Biochemist: The target is the Recombination enhancement, RecA-dependent nuclease: MVRKKKSVLTSDWEFCYLCGQQAECTHHVFGGSRRRTSTAEGFQVPLCNRCHNMSDNSVHFNRALELDLKQRCQAAYEKKHTREEFIKLIGRNYLE

The starting binder is a nanobody, numbered sequentially along its chain: EVQLVESGGGLVQAGGSLRLSCVASGITLTNFYQAWYRQPPGNERDWVATIFNDLTRYADSVKGRFTVSRDNAKNTLYLQMNSLEPEDTATYYCWDAEHRIWGQGTLVTVSS

Co-folded model of the target and the binder:
Amino acid sequence: MVRKKKSVLTSDWEFCYLCGQQAECTHHVFGGSRRRTSTAEGFQVPLCNRCHNMSDNSVHFNRALELDLKQRCQAAYEKKHTREEFIKLIGRNYLE
Amino acid sequence: EVQLVESGGGLVQAGGSLRLSCVASGITLTNFYQAWYRQPPGNERDWVATIFNDLTRYADSVKGRFTVSRDNAKNTLYLQMNSLEPEDTATYYCWDAEHRIWGQGTLVTVSS
Repeated sequence: MVRKKKSVLTSDWEFCYLCGQQAECTHHVFGGSRRRTSTAEGFQVPLCNRCHNMSDNSVHFNRALELDLKQRCQAAYEKKHTREEFIKLIGRNYLE
Repeated sequence: EVQLVESGGGLVQAGGSLRLSCVASGITLTNFYQAWYRQPPGNERDWVATIFNDLTRYADSVKGRFTVSRDNAKNTLYLQMNSLEPEDTATYYCWDAEHRIWGQGTLVTVSS
């Protein structure tokens, strides 16, 4: 079956992006009002349920991981687009 | 050639300690996500510990006994295992999320 999901971070939808175990869900890196944009632009990765369940992590761990994933998505996007285009799309700059 | 190679496994008595090493070659371990997993005989691979940047997480079954660390100068991930129990018997694997590679595993056997 041809895979329909896209990601700017990985082509492997079978295994969790973080831990390498079986993927069980899709994590949208930019959530809430930006979830559709995350789907359309591929700012999403497969995760297993444990990696997706952020309640077991410290606040510092979760914040650092979310920032890192957002920065990775911006960096990948900017290989073919400008930073200004990213800021118009997402509303914020995550890179220096 | 890109690989992760675990070492330091072996036979140890309950209550003992071991330190596992996971040496990367062909790539440099980054501050992104690395983890240790273990596969007990005849069972699924279970998560043990994660390191991301300088932040760590542990499975409930190993908290307080195991410590994960990374030495960037040696391009090596470590797992310090103290107060070992027979239930810790497994093949231990390291994982590097940045490069999406698994190590080959090192066997740890904990005898009563």

Structural biologist: Every structure and binding effect here is a computational prediction, with no experimental measurement behind it.

Biochemist: The first candidate is F32Y/F52E. What do those phenylalanines touch?

Structural biologist: F32, in CDR1, lies against target Y17, L18, D68 and R72, and F52, in CDR2, against F61, A64, L65 and D68. The result is a large predicted loss, with no reliable placement of the binder. A carboxylate probably suits that largely greasy helical surface poorly, though either substitution could be responsible. The starting design stays the parent, the one to beat.

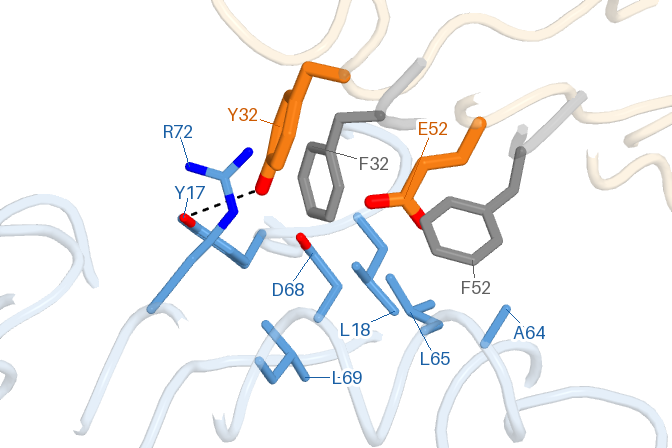
F32Y/F52E near target L18, L65 and D68, with old side chains gray, new ones orange and target residues blue. These views use one predicted model apiece and draw its polar contacts as dashes; some don't hold up in repeat predictions, and the text doesn't count them.

Biochemist: What about R100Y in CDR3?

Structural biologist: R100 forms a salt bridge with target D12 and hydrogen bonds to the backbone of F15, C16 and Y17. Tyrosine brings a large predicted loss and an uncertain pose. A neutral ring presumably cannot replace arginine's charge and spread of hydrogen-bond donors along this loop.

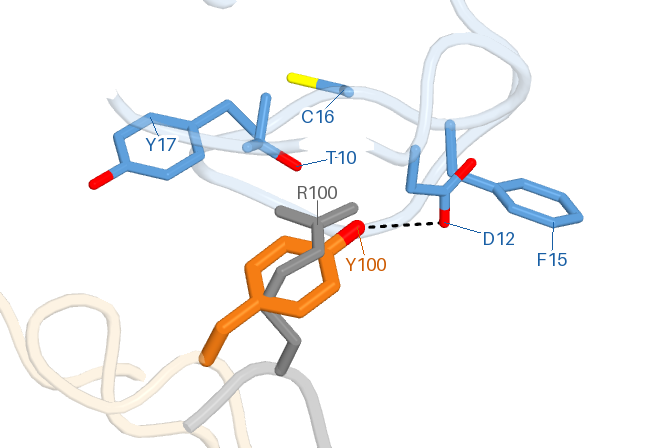
R100Y beside target D12, F15, C16 and Y17.

Biochemist: And Y33F/L55F?

Structural biologist: Y33, in CDR1, touches target L18, while L55, in CDR2, meets H60 and F61. This is a predicted gain and becomes the parent. F33 adds target F61 and L65, and F55 adds A64, although binder T50 leaves F61 and binder W95 stops resting against L18. Wider hydrophobic coverage may explain it, but this candidate cannot divide the credit.

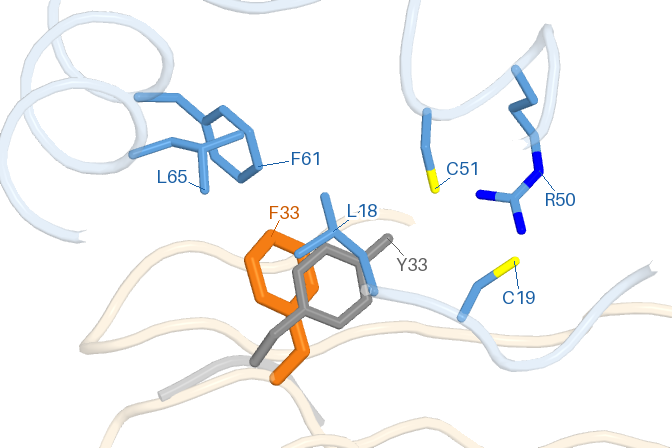
Y33F near target L18, F61 and L65.

Biochemist: How does F32A/F55L/E98D fare?

Structural biologist: F32 covers target Y17, L18, D68 and R72, F55 covers H60, F61 and A64, and E98 in CDR3 pairs with R72. A large predicted loss follows, and the binder has no dependable position. All the replacements are smaller, so lost packing and a shorter reach toward R72 are both plausible causes.

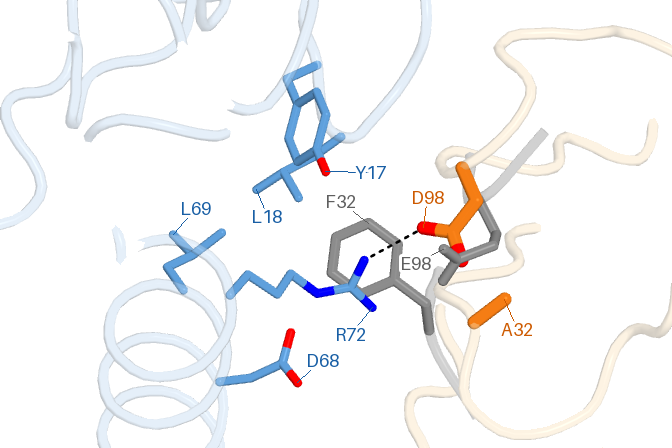
F32A and E98D near target Y17, L18, D68 and R72.

Biochemist: What happens with R57K in CDR2?

Structural biologist: The binder's R57 touches and hydrogen bonds to the target's N57. Lysine gives a predicted gain and is carried forward. It keeps the hydrogen bond and lies against target F61, despite bringing its positive charge near target R50. Perhaps the slimmer chain fits better beside that ring.

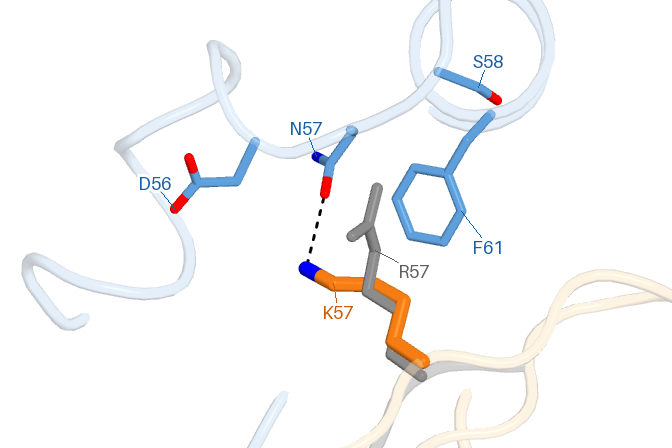
R57K beside target D56, N57, S58 and F61.

Biochemist: And reversing that charge with K57E?

Structural biologist: K57 starts out bonded to target N57, against F61 and near R50. The reversal is a predicted loss, so lysine stays. Glutamate does form a salt bridge with target R50 and a hydrogen bond to target S55. However, binder residues 33, 52 and 57 all lose F61, and framework Y37 loses its hydrogen bond to R50. The new ion pair seems not to repay that disruption.

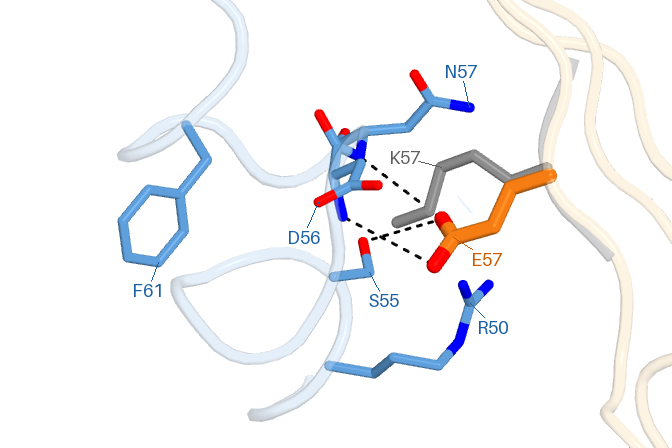
K57E among target R50, S55, N57 and F61.

Biochemist: What does F32Y/F33I do?

Structural biologist: In the parent, F32 touches target Y17, L18, D68, L69 and R72, and F33 spans L18, F61 and L65. The pair produces a large predicted loss. Y32 retains only D68 and R72, and I33 only L18. Binder Y37 picks up target C19, but K57 loses F61 and A97 loses L18. Thinner hydrophobic packing is the likely cause, and both substitutions may contribute.

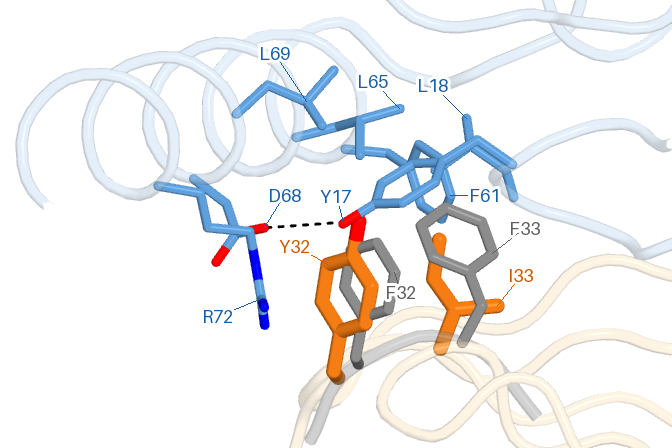
F32Y/F33I near target Y17, L18, F61, L65 and R72.

Biochemist: What about F33Y alone?

Structural biologist: That restores the starting residue where phenylalanine bridges target L18, F61 and L65. It comes out as a large predicted loss. Tyrosine touches L18 and C19 instead, so its hydroxyl may be hard to accommodate in this nonpolar site. With F55 unchanged, this shows that the predictions favor F33 in its own right.

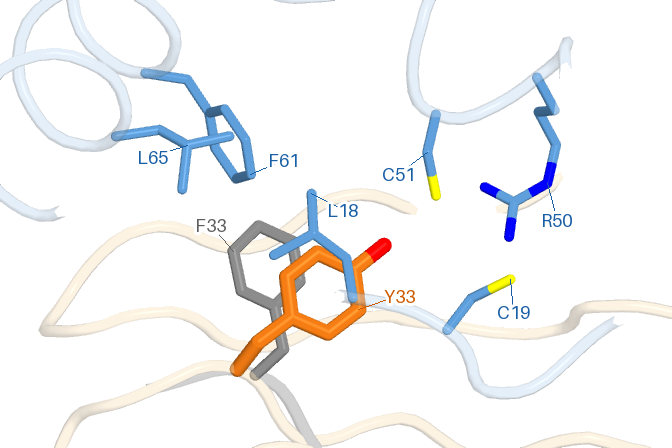
F33Y near target L18, C19, F61 and L65.

Biochemist: And F32M/F52Y/E98L?

Structural biologist: F32 sits between the target's Y17 and L18 and its helix at D68, L69 and R72. F52 contacts F61, A64 and L65, and E98 pairs with R72. Here there is a large predicted loss, without a trustworthy pose. Leucine cannot make the salt bridge, but the altered shapes at 32 and 52 could matter as much.

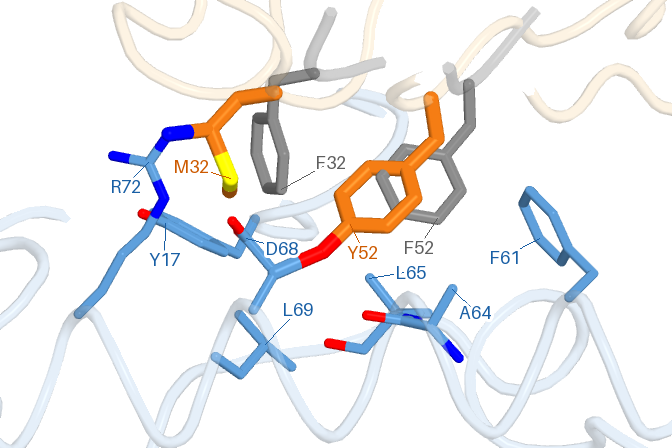
F52Y and F32M near target Y17, F61, L65 and D68.

Biochemist: How does F33L compare with the parent?

Structural biologist: The ring it replaces reaches target L18, F61 and L65. Leucine registers a predicted loss. It keeps only L18, while binder K57 gains contact with target N57. Being hydrophobic is apparently not enough, and the smaller, branched chain probably fills the site less well.

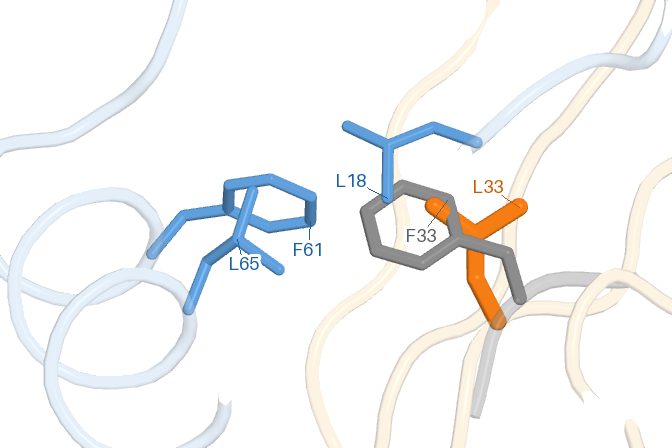
F33L with target L18, F61 and L65.

Biochemist: What comes of Q34M/N53K/W95Y?

Structural biologist: Q34 in CDR1 and N53 in CDR2 have no consistent target contact. W95, in CDR3, lies on target C19 and G20 and hydrogen bonds to the L18 backbone. Together they yield a predicted gain and form the new parent. K53 reaches target A64, Y95 keeps C19 and G20 without the hydrogen bond, and M34 still has no regular partner. Binder Y37 loses its bond to target R50, and R100 loses those to the C16 and Y17 backbone. The contacts do not readily explain the gain, and no single substitution can claim it.

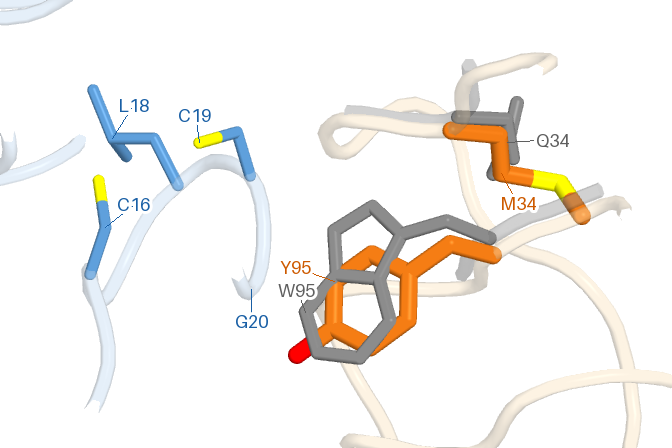
W95Y and Q34M with target C16, L18, C19 and G20.

Biochemist: What about F32Q?

Structural biologist: F32 again rests on target Y17, L18, D68 and R72. Glutamine causes a large predicted loss and leaves the binder's placement unresolved. This isolates position 32, and suggests that the site needs phenylalanine's flat, nonpolar face even though some of its neighbors are charged.

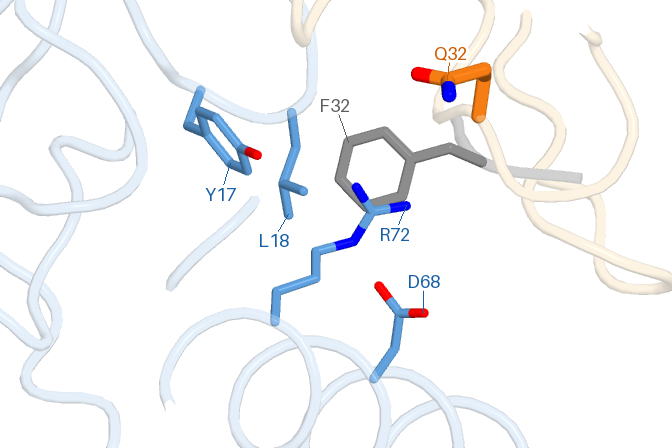
F32Q with target Y17, L18, D68 and R72.

Biochemist: And F33Y/K53N/F55L?

Structural biologist: All revert to starting residues. F33 contacts target L18, F61 and L65, K53 contacts A64, and F55 contacts H60, F61 and A64. The prediction is a large loss, with no firm pose to inspect. F33Y was already costly alone, so this says little about the other reversions.

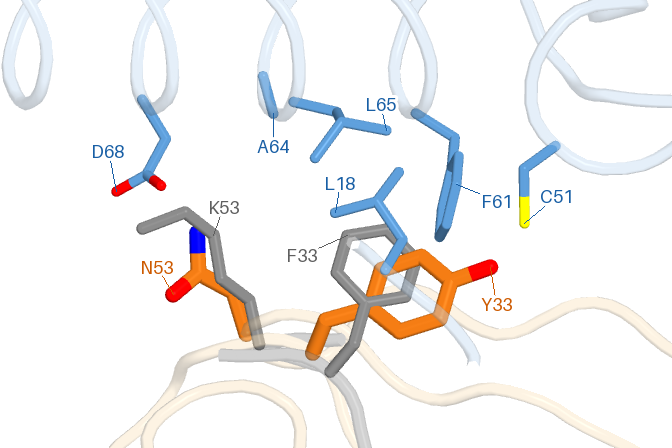
F33Y and K53N near target L18, F61, A64 and L65.

Biochemist: How does F33M do?

Structural biologist: Phenylalanine's partners there are still target L18, F61 and L65. Methionine incurs a large predicted loss. Yet it touches the same residues, binder Y37 and R100 regain hydrogen bonds to target R50 and the Y17 backbone, and K57 adds contact with target N57. Those contacts do not explain the loss. A rigid ring may simply fill the space better than a flexible chain.

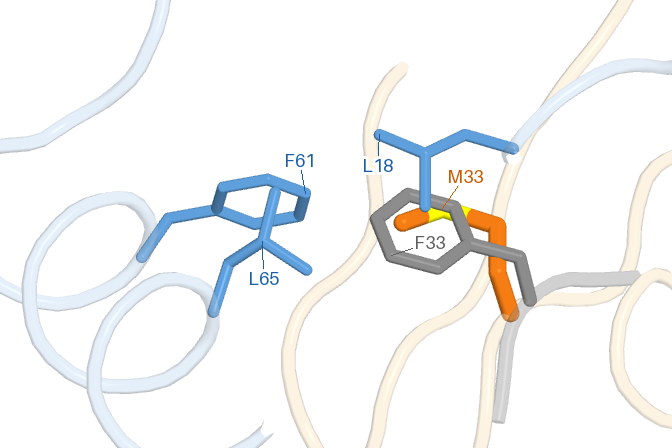
F33M with target L18, F61 and L65.

Biochemist: What about F32L/F55L/Y95G?

Structural biologist: F32 lies on target Y17, L18, D68 and R72, F55 on H60, F61 and A64, and Y95 on C19 and G20. Replacing these rings leads to a large predicted loss, and no convincing complex emerges. Packing probably suffers in several places, and glycine may also loosen CDR3.

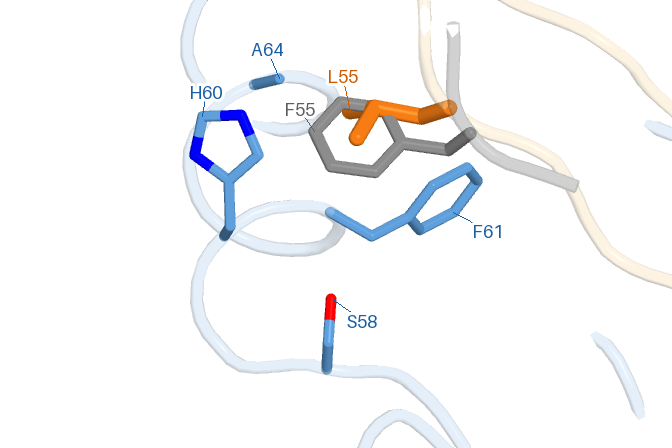
F55L beside target S58, H60, F61 and A64.

Biochemist: And Y95F/E98D/R100E, all in CDR3?

Structural biologist: Y95 covers target C19 and G20, while E98 and R100 form salt bridges with R72 and D12, respectively. This too is a large predicted loss with a doubtful pose. Glutamate at 100 would be expected to repel D12, which fits the earlier result with tyrosine, though the other substitutions may add to the cost.

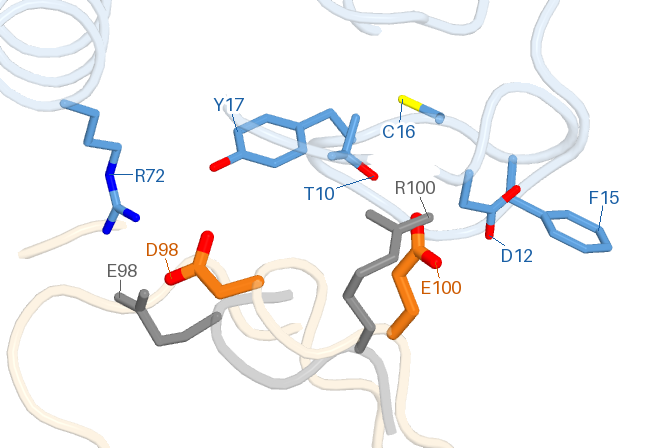
R100E and E98D, overlaid on the parent's pose, near target D12 and R72.

Biochemist: What does F33Y do by itself in the current parent?

Structural biologist: F33 is the link between target L18, F61 and L65. Once more, tyrosine means a large predicted loss. This time it keeps all those partners, so the contacts offer no explanation. The cost of burying a hydroxyl in a nonpolar site would fit both backgrounds.

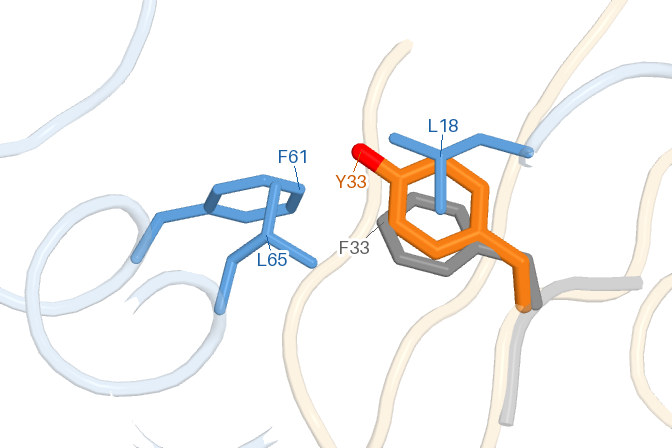
F33Y with target L18, F61 and L65.

Biochemist: How about F52I/F55E/R100H?

Structural biologist: F52 rests on target F61, A64, L65 and D68, F55 on H60, F61 and A64, and R100 pairs with D12. The candidate shows a large predicted loss and cannot be placed with confidence. It strips rings from the helical patch, puts a charge there, and swaps arginine for a shorter, mostly neutral residue. Any of these could be responsible.

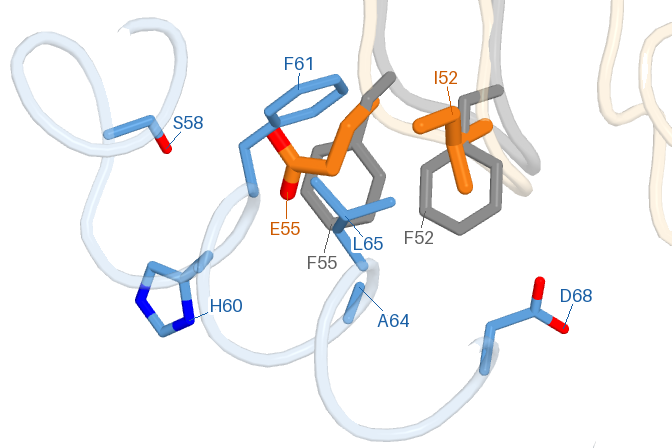
F52I and F55E near target H60, F61, A64 and L65.

Biochemist: And F55L/K57R?

Structural biologist: F55 touches target H60, F61 and A64, and K57 lies against F61 near R50, hydrogen bonding to target N57. These reversions amount to a large predicted loss. L55 gives up A64, while R57 keeps N57 and F61 and adds a salt bridge with target D56. The weaker coverage by leucine may matter, but lysine was also favored over arginine earlier, so the blame may be shared.

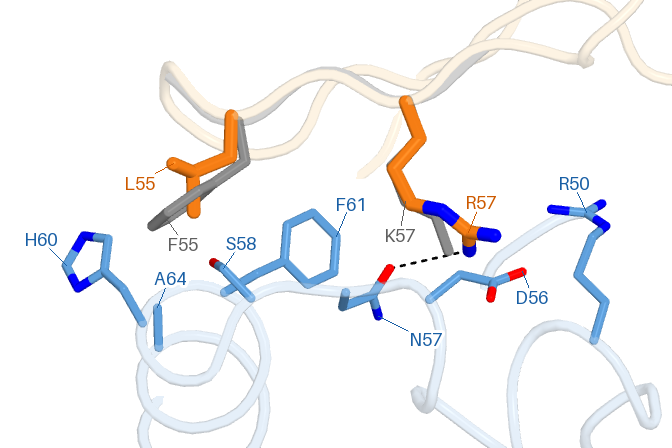
K57R and F55L near target D56, N57, H60, F61 and A64.

Biochemist: Which design is best overall?

Structural biologist: The parent carrying Y33F/Q34M/N53K/L55F/R57K/W95Y, which has a confidently modelled interface and represents a large predicted gain over the start.

Its sequence is: EVQLVESGGGLVQAGGSLRLSCVASGITLTNFFMAWYRQPPGNERDWVATIFKDFTKYADSVKGRFTVSRDNAKNTLYLQMNSLEPEDTATYYCYDAEHRIWGQGTLVTVSS

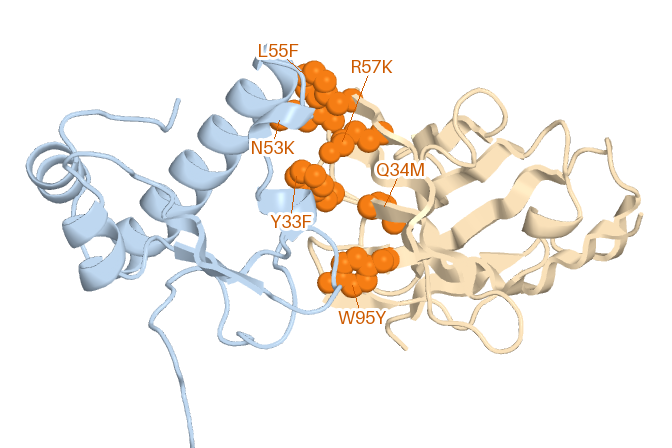
The final complex, with the target pale blue, the binder pale orange and side chains that differ from the start as orange spheres.

Biochemist: What does this target want from a binder?

Structural biologist: The predictions favor a cluster of phenylalanines over the target's Y17 and L18 and the helical surface from H60 to R72. The evidence is strongest for binder F33, where tyrosine, leucine and methionine each bring a predicted loss alone, and next for F32. F52 and F55 complete the cluster, though they are only ever changed alongside other positions.

Around it, the predictions favor arginine at binder 100 facing target D12, and lysine at 57 beside target N57 and F61. The best design also has E98 paired with target R72, Y95 over C19 and G20, and K53 at A64, but their individual worth is not isolated. Framework Y37, W47 and W102 add untested support at target C19 and Q21, R50, and G20, respectively.

The predictions argue against making the phenylalanines smaller or more polar, removing the positive charge opposite D12, or trading packing around target F61 for an extra salt bridge.